Antibody Fv mutations against a Micromonospora DUF3349 protein

The target was a DUF3349 domain-containing protein from Micromonospora: MLPSHLIRELETLRRAYPDGVPGEDYLPLLVVLWPDFSDRNLAAVVAELTQGHPVDVNHDATAAVAGRRRPPASDVERVRERLASAGYVVDDGETHE

The starting Fv, numbered sequentially along each chain, was: VH: QVQLVQSGAEVKKPGASVKVSCKASGYDDDHSKTHWVRQAPGQGLEWMGYIKLPYTEVKYNEKFRGKATMTSDTSASTAYMELSSLRSDDTAVYYCARDDWLRYDFGYWGQGTTVTVSS VL: DIVMTQSPSTLSASVGDRVTITCKASQDIYGDLAWYQQKPGKAPKLLISDADTLQSGVPSRFSGSGSGTEFTLTISSLQPDDFATYFCQQAYKRQRTFGQGTKLEIK

This is the structural model for those sequences.
């Protein structure tokens, strides 16, 4: 069951990707989201977004952030801008104004 | 099911360093992080950070950045934490703990390693 | 950092008593809270995950409740084995934080 906070995050991500997440955006997306969630929450929200499996998302996120599959910084920045344009904000433990 | 066995107690002088080990058995490397938790005498638990195996993804509590260095040896199923420039207020019990993908909470703990820093 | 504040810091109680320990989070953590029991000289032991899910092998007299920012751990009929220190922990963020602990002492 997806917590109510993650439902709102999922809705924002779906606004950014109304036709689904292109293959080239998947790993950069995980890098952008990584600081905002625990492993469990990141896996849950992205698996729901991509119709994937949480265990695969967790593995992919680790590979993208710290492993052999680190995406180019330009792709990460492009995806960060796309999410920002859709209203996504960084959650650092403070309520957004 | 995971069992964690830590290295033995250490007595150190100020300015020295110490390296604590945490050996895992029954470990599934695809899902798991090894966390380090400090408990000073008579005090509560303080999360220090984690290392994720087999890829070296490390996250530090910023309070311990520069003090603690977390590493691993995947072939030995062992995580390490090194404390540098020891001071008397580094005296504590240091625990390793494991989460897993299904729970994310710390379901498995090492027995603790007492580090005593005395002049 | 998400600050976890437990109350009370120390609780004196007798065998058979019903006891309640509370934990407050400085922000909404939904249900991402764990409870641990620690006895002197021993590692902590996980009791409850996800605010209310009792771990295997933990006696049914333990229960957890709450969501959002306020959580409780309840022991319905205190036993001698339950005198220990209890910690809450948020698992909402990668950076984990513990409450300061509640020491449960025999009266």

Every structure and binding outcome here was predicted by computer, and none was measured.

Mutant 1. The mutation was light-chain Arg94 to Phe. The arginine had formed a salt bridge with target Asp39 and hydrogen-bonded to the backbone of target Trp34 and Phe37. The mutant was predicted to bind more weakly than its parent, the starting Fv. It could not be placed reliably on the target, but a phenyl ring can supply none of those polar bonds.

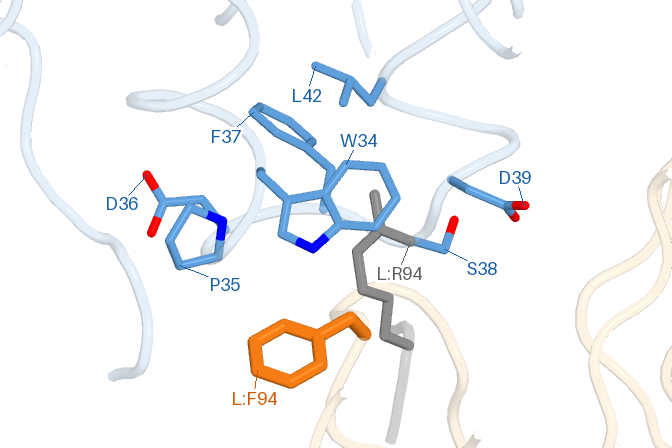
Light-chain Arg94 (gray) to Phe (orange), with target Trp34, Phe37 and Asp39 in blue. Only one of the repeated predictions is pictured each time, with dashes for its possible hydrogen bonds; the description keeps to bonds found in a majority of the models.

Mutant 2. Heavy-chain Lys52 to Ile replaced a CDR-H2 residue that hydrogen-bonded to target Asn58 and Thr62. This was predicted to weaken binding. No dependable model of the complex emerged, though loss of the lysine's amino group was a plausible cause.

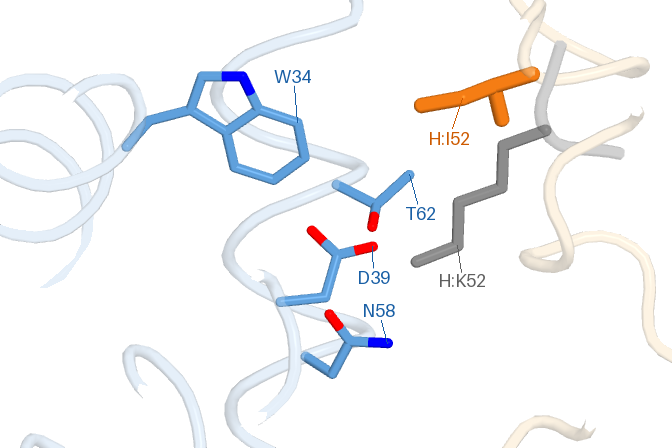
Heavy-chain Lys52 to Ile, near target Asn58 and Thr62.

Mutant 3. In CDR-H3, heavy-chain Tyr104 to Asp removed a ring that lay against target Arg40. The mutant was predicted to bind far more tightly and became the parent. The aspartate still touched Arg40 and added hydrogen bonds to target Ser38 and the backbone of Asp39 and Arg40. A short carboxylate probably suited this spot because backbone NH groups lie exposed at the start of a helix.

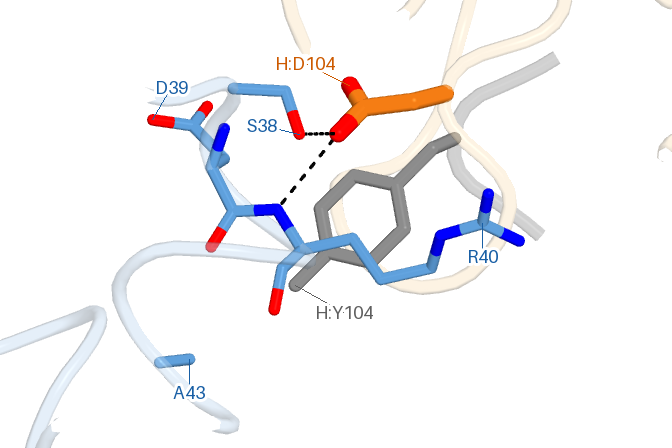
Heavy-chain Tyr104 to Asp, beside target Ser38, Asp39 and Arg40.

Mutant 4. Heavy-chain Lys52 to Ile was repeated in the new parent, where the lysine paired with target Asp39 as well as bonding to Asn58 and Thr62. The mutation was predicted to be harmful. Isoleucine rested against target Trp34 and Thr62, but that packing apparently could not replace a salt bridge and hydrogen bonds.

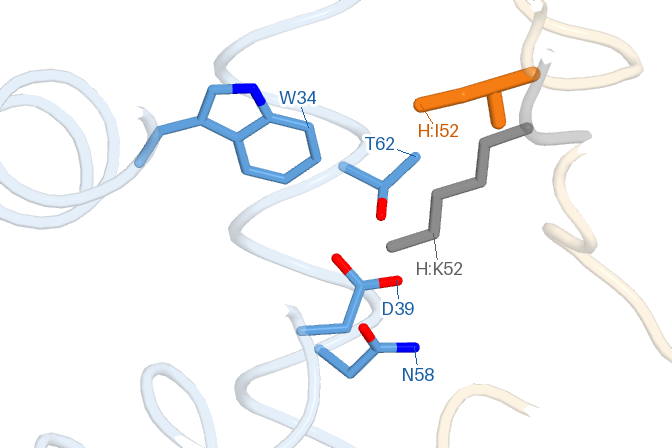
Heavy-chain Lys52 to Ile, among target Trp34, Asp39, Asn58 and Thr62.

Mutant 5. Heavy-chain Trp101 to Asp exchanged a broad CDR-H3 ring that covered target Asp39, Ala43, Pro54, Val55 and Asn58. Predicted binding was about the same, and the parent was kept. The aspartate hydrogen-bonded to target Asn58 and His59, while heavy-chain Leu102 took over the packing against target Pro54, Val55 and Asn58. Together these may have offset the missing ring.

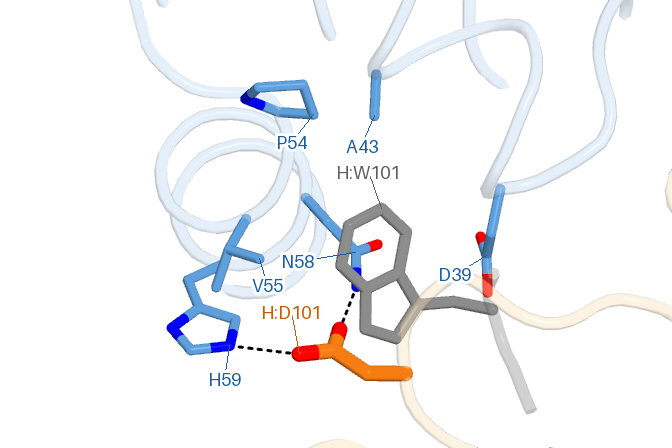
Heavy-chain Trp101 to Asp, with target Pro54, Val55, Asn58 and His59.

Mutant 6. Heavy-chain Trp101 to Leu put an aliphatic side chain over the same patch. Weaker binding was predicted. Leucine touched only target Val55, so it probably surrendered much of the ring's packing with no hydrogen bond in return.

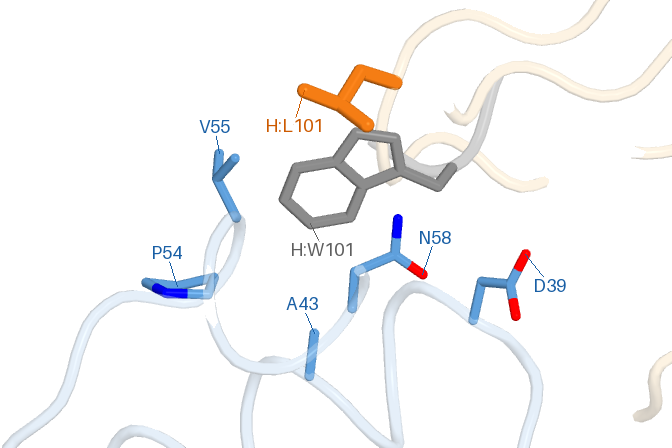
Heavy-chain Trp101 to Leu, facing target Pro54, Val55 and Asn58.

Mutant 7. Heavy-chain Trp101 to Tyr offered that patch a smaller ring bearing a hydroxyl. The mutation was predicted to strengthen binding and was carried forward. Tyrosine lay against target Val55 and hydrogen-bonded to His59, and heavy-chain Leu102 gained contact with target Asp39 and Pro54. Combining packing and a polar bond in one residue was the likely advantage.

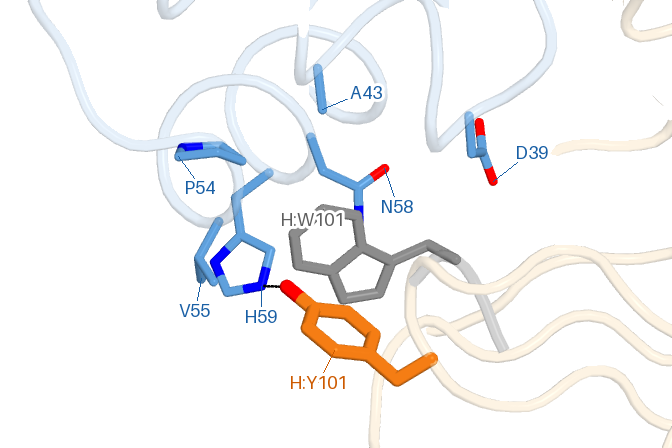
Heavy-chain Trp101 to Tyr, near target Pro54, Val55 and His59.

Mutant 8. Heavy-chain Asp104 to Tyr restored the starting residue. The aspartate had bonded to the backbone of target Asp39 and Arg40, while sitting near the like charge of Asp39. The reversal was predicted to be harmless but no improvement, so Asp104 stayed. Tyrosine leaned on Arg40, and heavy-chain Glu57 and Lys59 gained contacts with target Thr62 and Trp34, respectively. The contrast with mutant 3 suggested that the aspartate's value depended on its surroundings, which now included heavy-chain Tyr101.

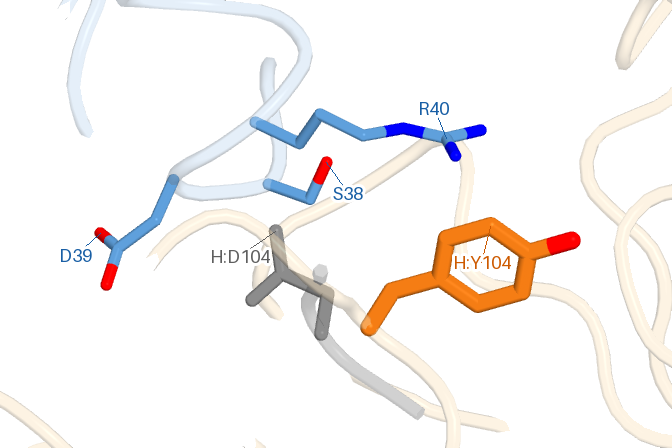
Heavy-chain Asp104 to Tyr, beside target Ser38, Asp39 and Arg40.

Mutant 9. Heavy-chain Asp104 to Asn kept the shape of this backbone-binding residue but removed its charge. The mutant was predicted to bind more weakly. Asparagine bonded to target Ser38 and Asn41 instead of the Asp39 and Arg40 backbone, and heavy-chain Leu102 lost packing. The shifted contacts may have mattered, but lost charge or backbone bonds alone could not explain the result, since tyrosine had been tolerated.

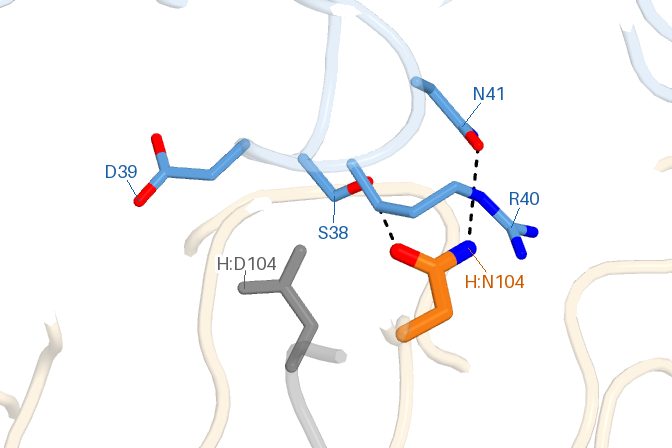
Heavy-chain Asp104 to Asn, with target Ser38, Arg40 and Asn41.

Mutant 10. Heavy-chain Glu57 to Leu altered a CDR-H2 residue lying against target Trp34 and Ala66. It was predicted to be roughly neutral and was not kept. Leucine held both contacts and also reached target Thr62 and Val65. The position seemed to accept either a charged or a nonpolar side chain, with little reward for extra contact.

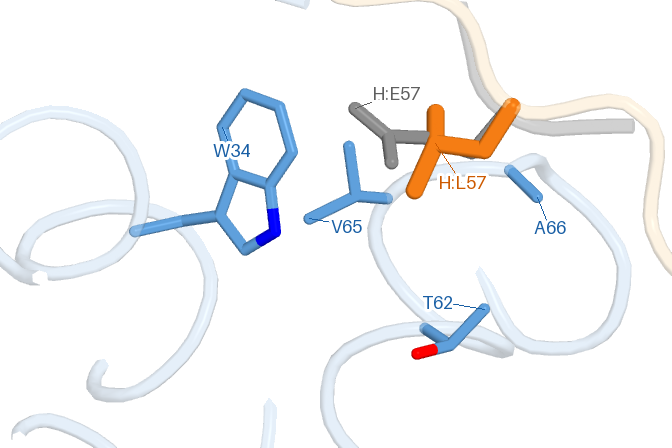
Heavy-chain Glu57 to Leu, among target Trp34, Thr62, Val65 and Ala66.

Mutant 11. In CDR-L1, light-chain Tyr30 to Ser shortened a residue that touched target His5, Leu6 and Glu9 and hydrogen-bonded to Glu9 and the Arg8 backbone. This was predicted to weaken binding greatly. Serine reached only His5, and light-chain Asp32 lost its own hold on that histidine. The tyrosine's length was probably needed to span this stretch of the target.

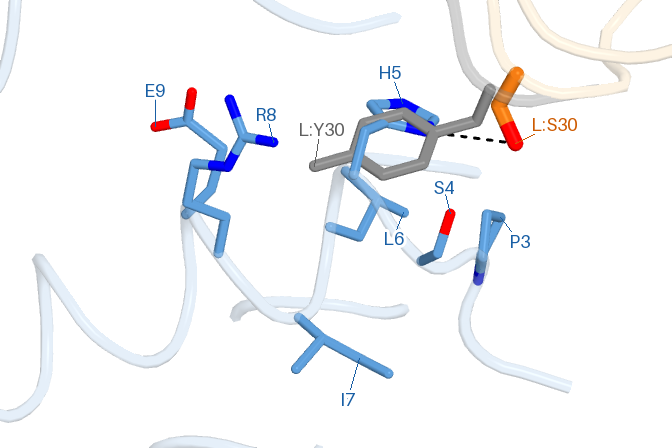
Light-chain Tyr30 to Ser, alongside target His5, Leu6, Arg8 and Glu9.

Mutant 12. Heavy-chain Tyr55 to Glu replaced a CDR-H2 ring resting on target Thr62, Ala63, Ala66 and Gly67. The mutation was predicted to be helpful, and this mutant became the parent. Glutamate touched only Thr62 and Gly67, so its own contacts did not explain the gain. Its neighbours may have settled better, as heavy-chain Glu57 now bonded to target Thr62 and heavy-chain Lys59 met target Trp34, although the same contacts had brought no net gain in mutant 8.

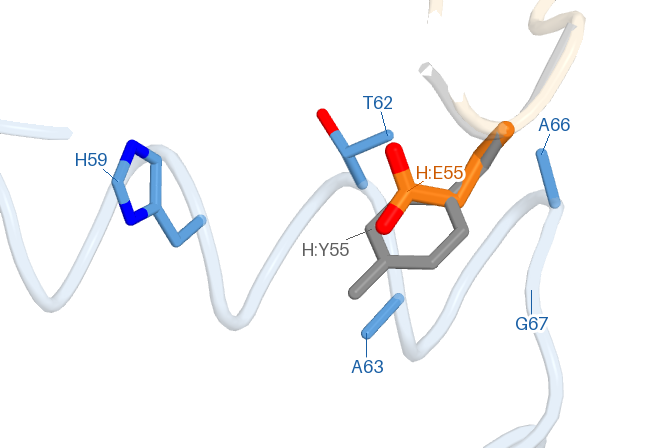
Heavy-chain Tyr55 to Glu, near target Thr62, Ala63, Ala66 and Gly67.

Mutant 13. Heavy-chain Tyr101 to His changed the ring that touched target Val55 and bonded to His59. The mutant was predicted to bind much more weakly. Histidine only grazed target Val55 and Asn58 and made no bond to His59. Like leucine, it apparently provided neither broad packing nor a well-placed hydrogen bond.

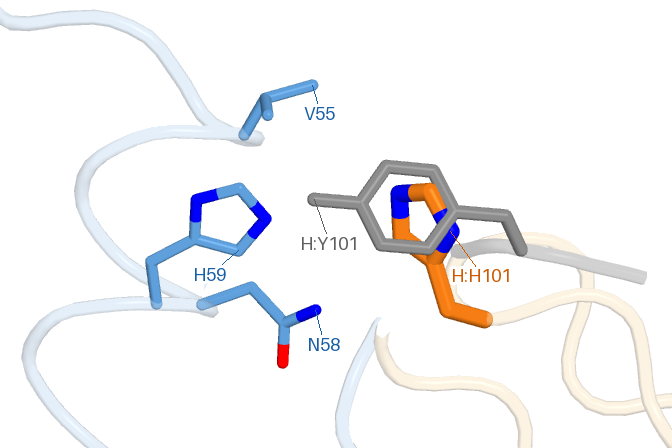
Heavy-chain Tyr101 to His, facing target Val55, Asn58 and His59.

Mutant 14. Light-chain Asp32 to Glu lengthened a CDR-L1 residue that formed a salt bridge with target Arg40 and hydrogen-bonded to His5 and Asn41. The change was predicted to be very harmful. Glutamate kept all those partners, leaving no obvious local explanation. Heavy-chain Lys59 and Leu102 lost packing, so accommodating the extra methylene may have shifted the Fv on the target.

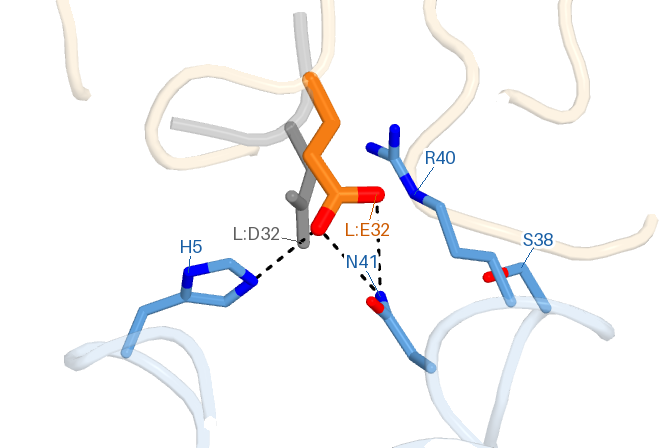
Light-chain Asp32 to Glu, with target His5, Arg40 and Asn41.

Mutant 15. Light-chain Ala91 to His enlarged a CDR-L3 residue whose backbone hydrogen-bonded to target Ser38. Predicted binding hardly moved, and alanine was retained. Histidine merely brushed target Ser38, Arg40 and Asn41. Elsewhere, packing gained by heavy-chain Tyr101 may have balanced that lost by heavy-chain Leu102.

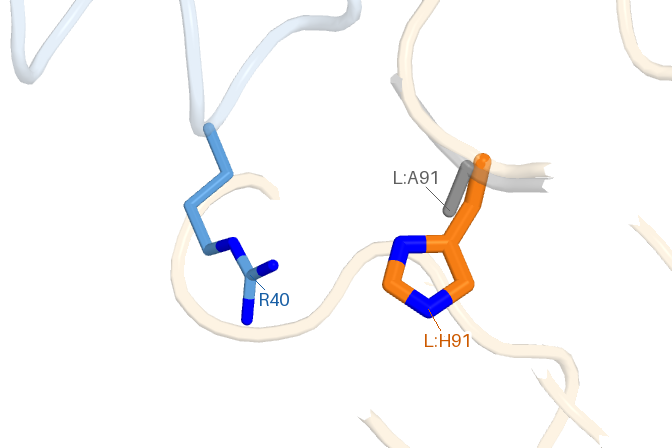
Light-chain Ala91 to His, beside target Arg40.

Mutant 16. Light-chain Asp32 to Arg reversed the charge of the residue that engaged target His5, Arg40 and Asn41. Far weaker binding was predicted. The modelled complex was too uncertain to assign contacts, but a long, positive side chain would probably crowd this site and repel Arg40.

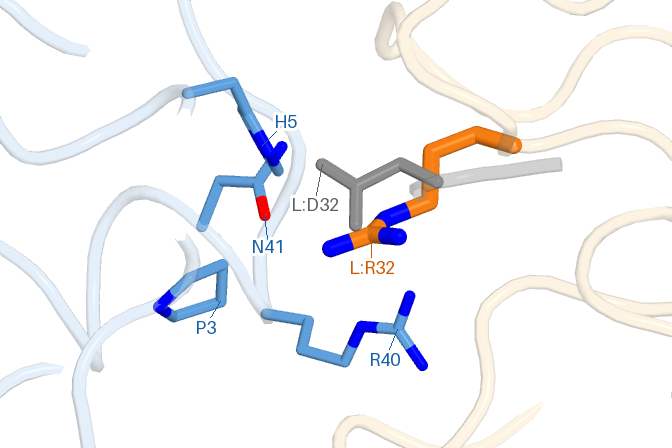
Light-chain Asp32 to Arg, near target His5, Arg40 and Asn41.

The best design overall was mutant 12, which carried heavy-chain Tyr55 to Glu, Trp101 to Tyr and Tyr104 to Asp, and was predicted to bind far more tightly than the starting Fv. Its sequence was: VH: QVQLVQSGAEVKKPGASVKVSCKASGYDDDHSKTHWVRQAPGQGLEWMGYIKLPETEVKYNEKFRGKATMTSDTSASTAYMELSSLRSDDTAVYYCARDDYLRDDFGYWGQGTTVTVSS VL: DIVMTQSPSTLSASVGDRVTITCKASQDIYGDLAWYQQKPGKAPKLLISDADTLQSGVPSRFSGSGSGTEFTLTISSLQPDDFATYFCQQAYKRQRTFGQGTKLEIK

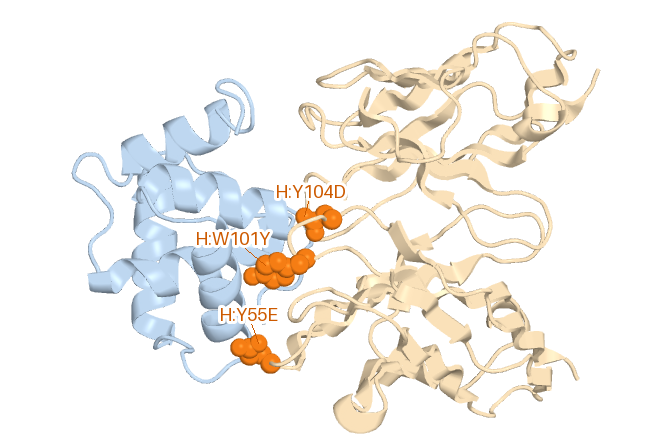
The final complex, with the target pale blue, the Fv pale orange and the mutated side chains as orange spheres.

The predictions favored a binder that met target Asp39 and Arg40 with opposite charges. In the confidently modelled final interface, heavy-chain Lys33 and Lys52 and light-chain Arg94 paired with Asp39, while light-chain Asp32 and Asp50 paired with Arg40, although Lys33 and Asp50 were never varied. On one flank, a long aromatic residue with a hydroxyl, light-chain Tyr30, spanned target His5 to Glu9. On the other, heavy-chain position 101 did best with tyrosine, which both packed against target Val55 and bonded to His59.

Elsewhere in the heavy chain, the predictions preferred glutamate to tyrosine at position 55 and accepted glutamate or leucine at 57. They supported aspartate at 104, though its edge over tyrosine depended on the parent. They argued against hydrophobic replacements for heavy-chain Lys52 or light-chain Arg94, a small residue at light-chain 30, a positive charge at light-chain 32, and leucine or histidine at heavy-chain 101. Even conservative swaps, light-chain Asp32 to Glu and heavy-chain Asp104 to Asn, were predicted to weaken binding.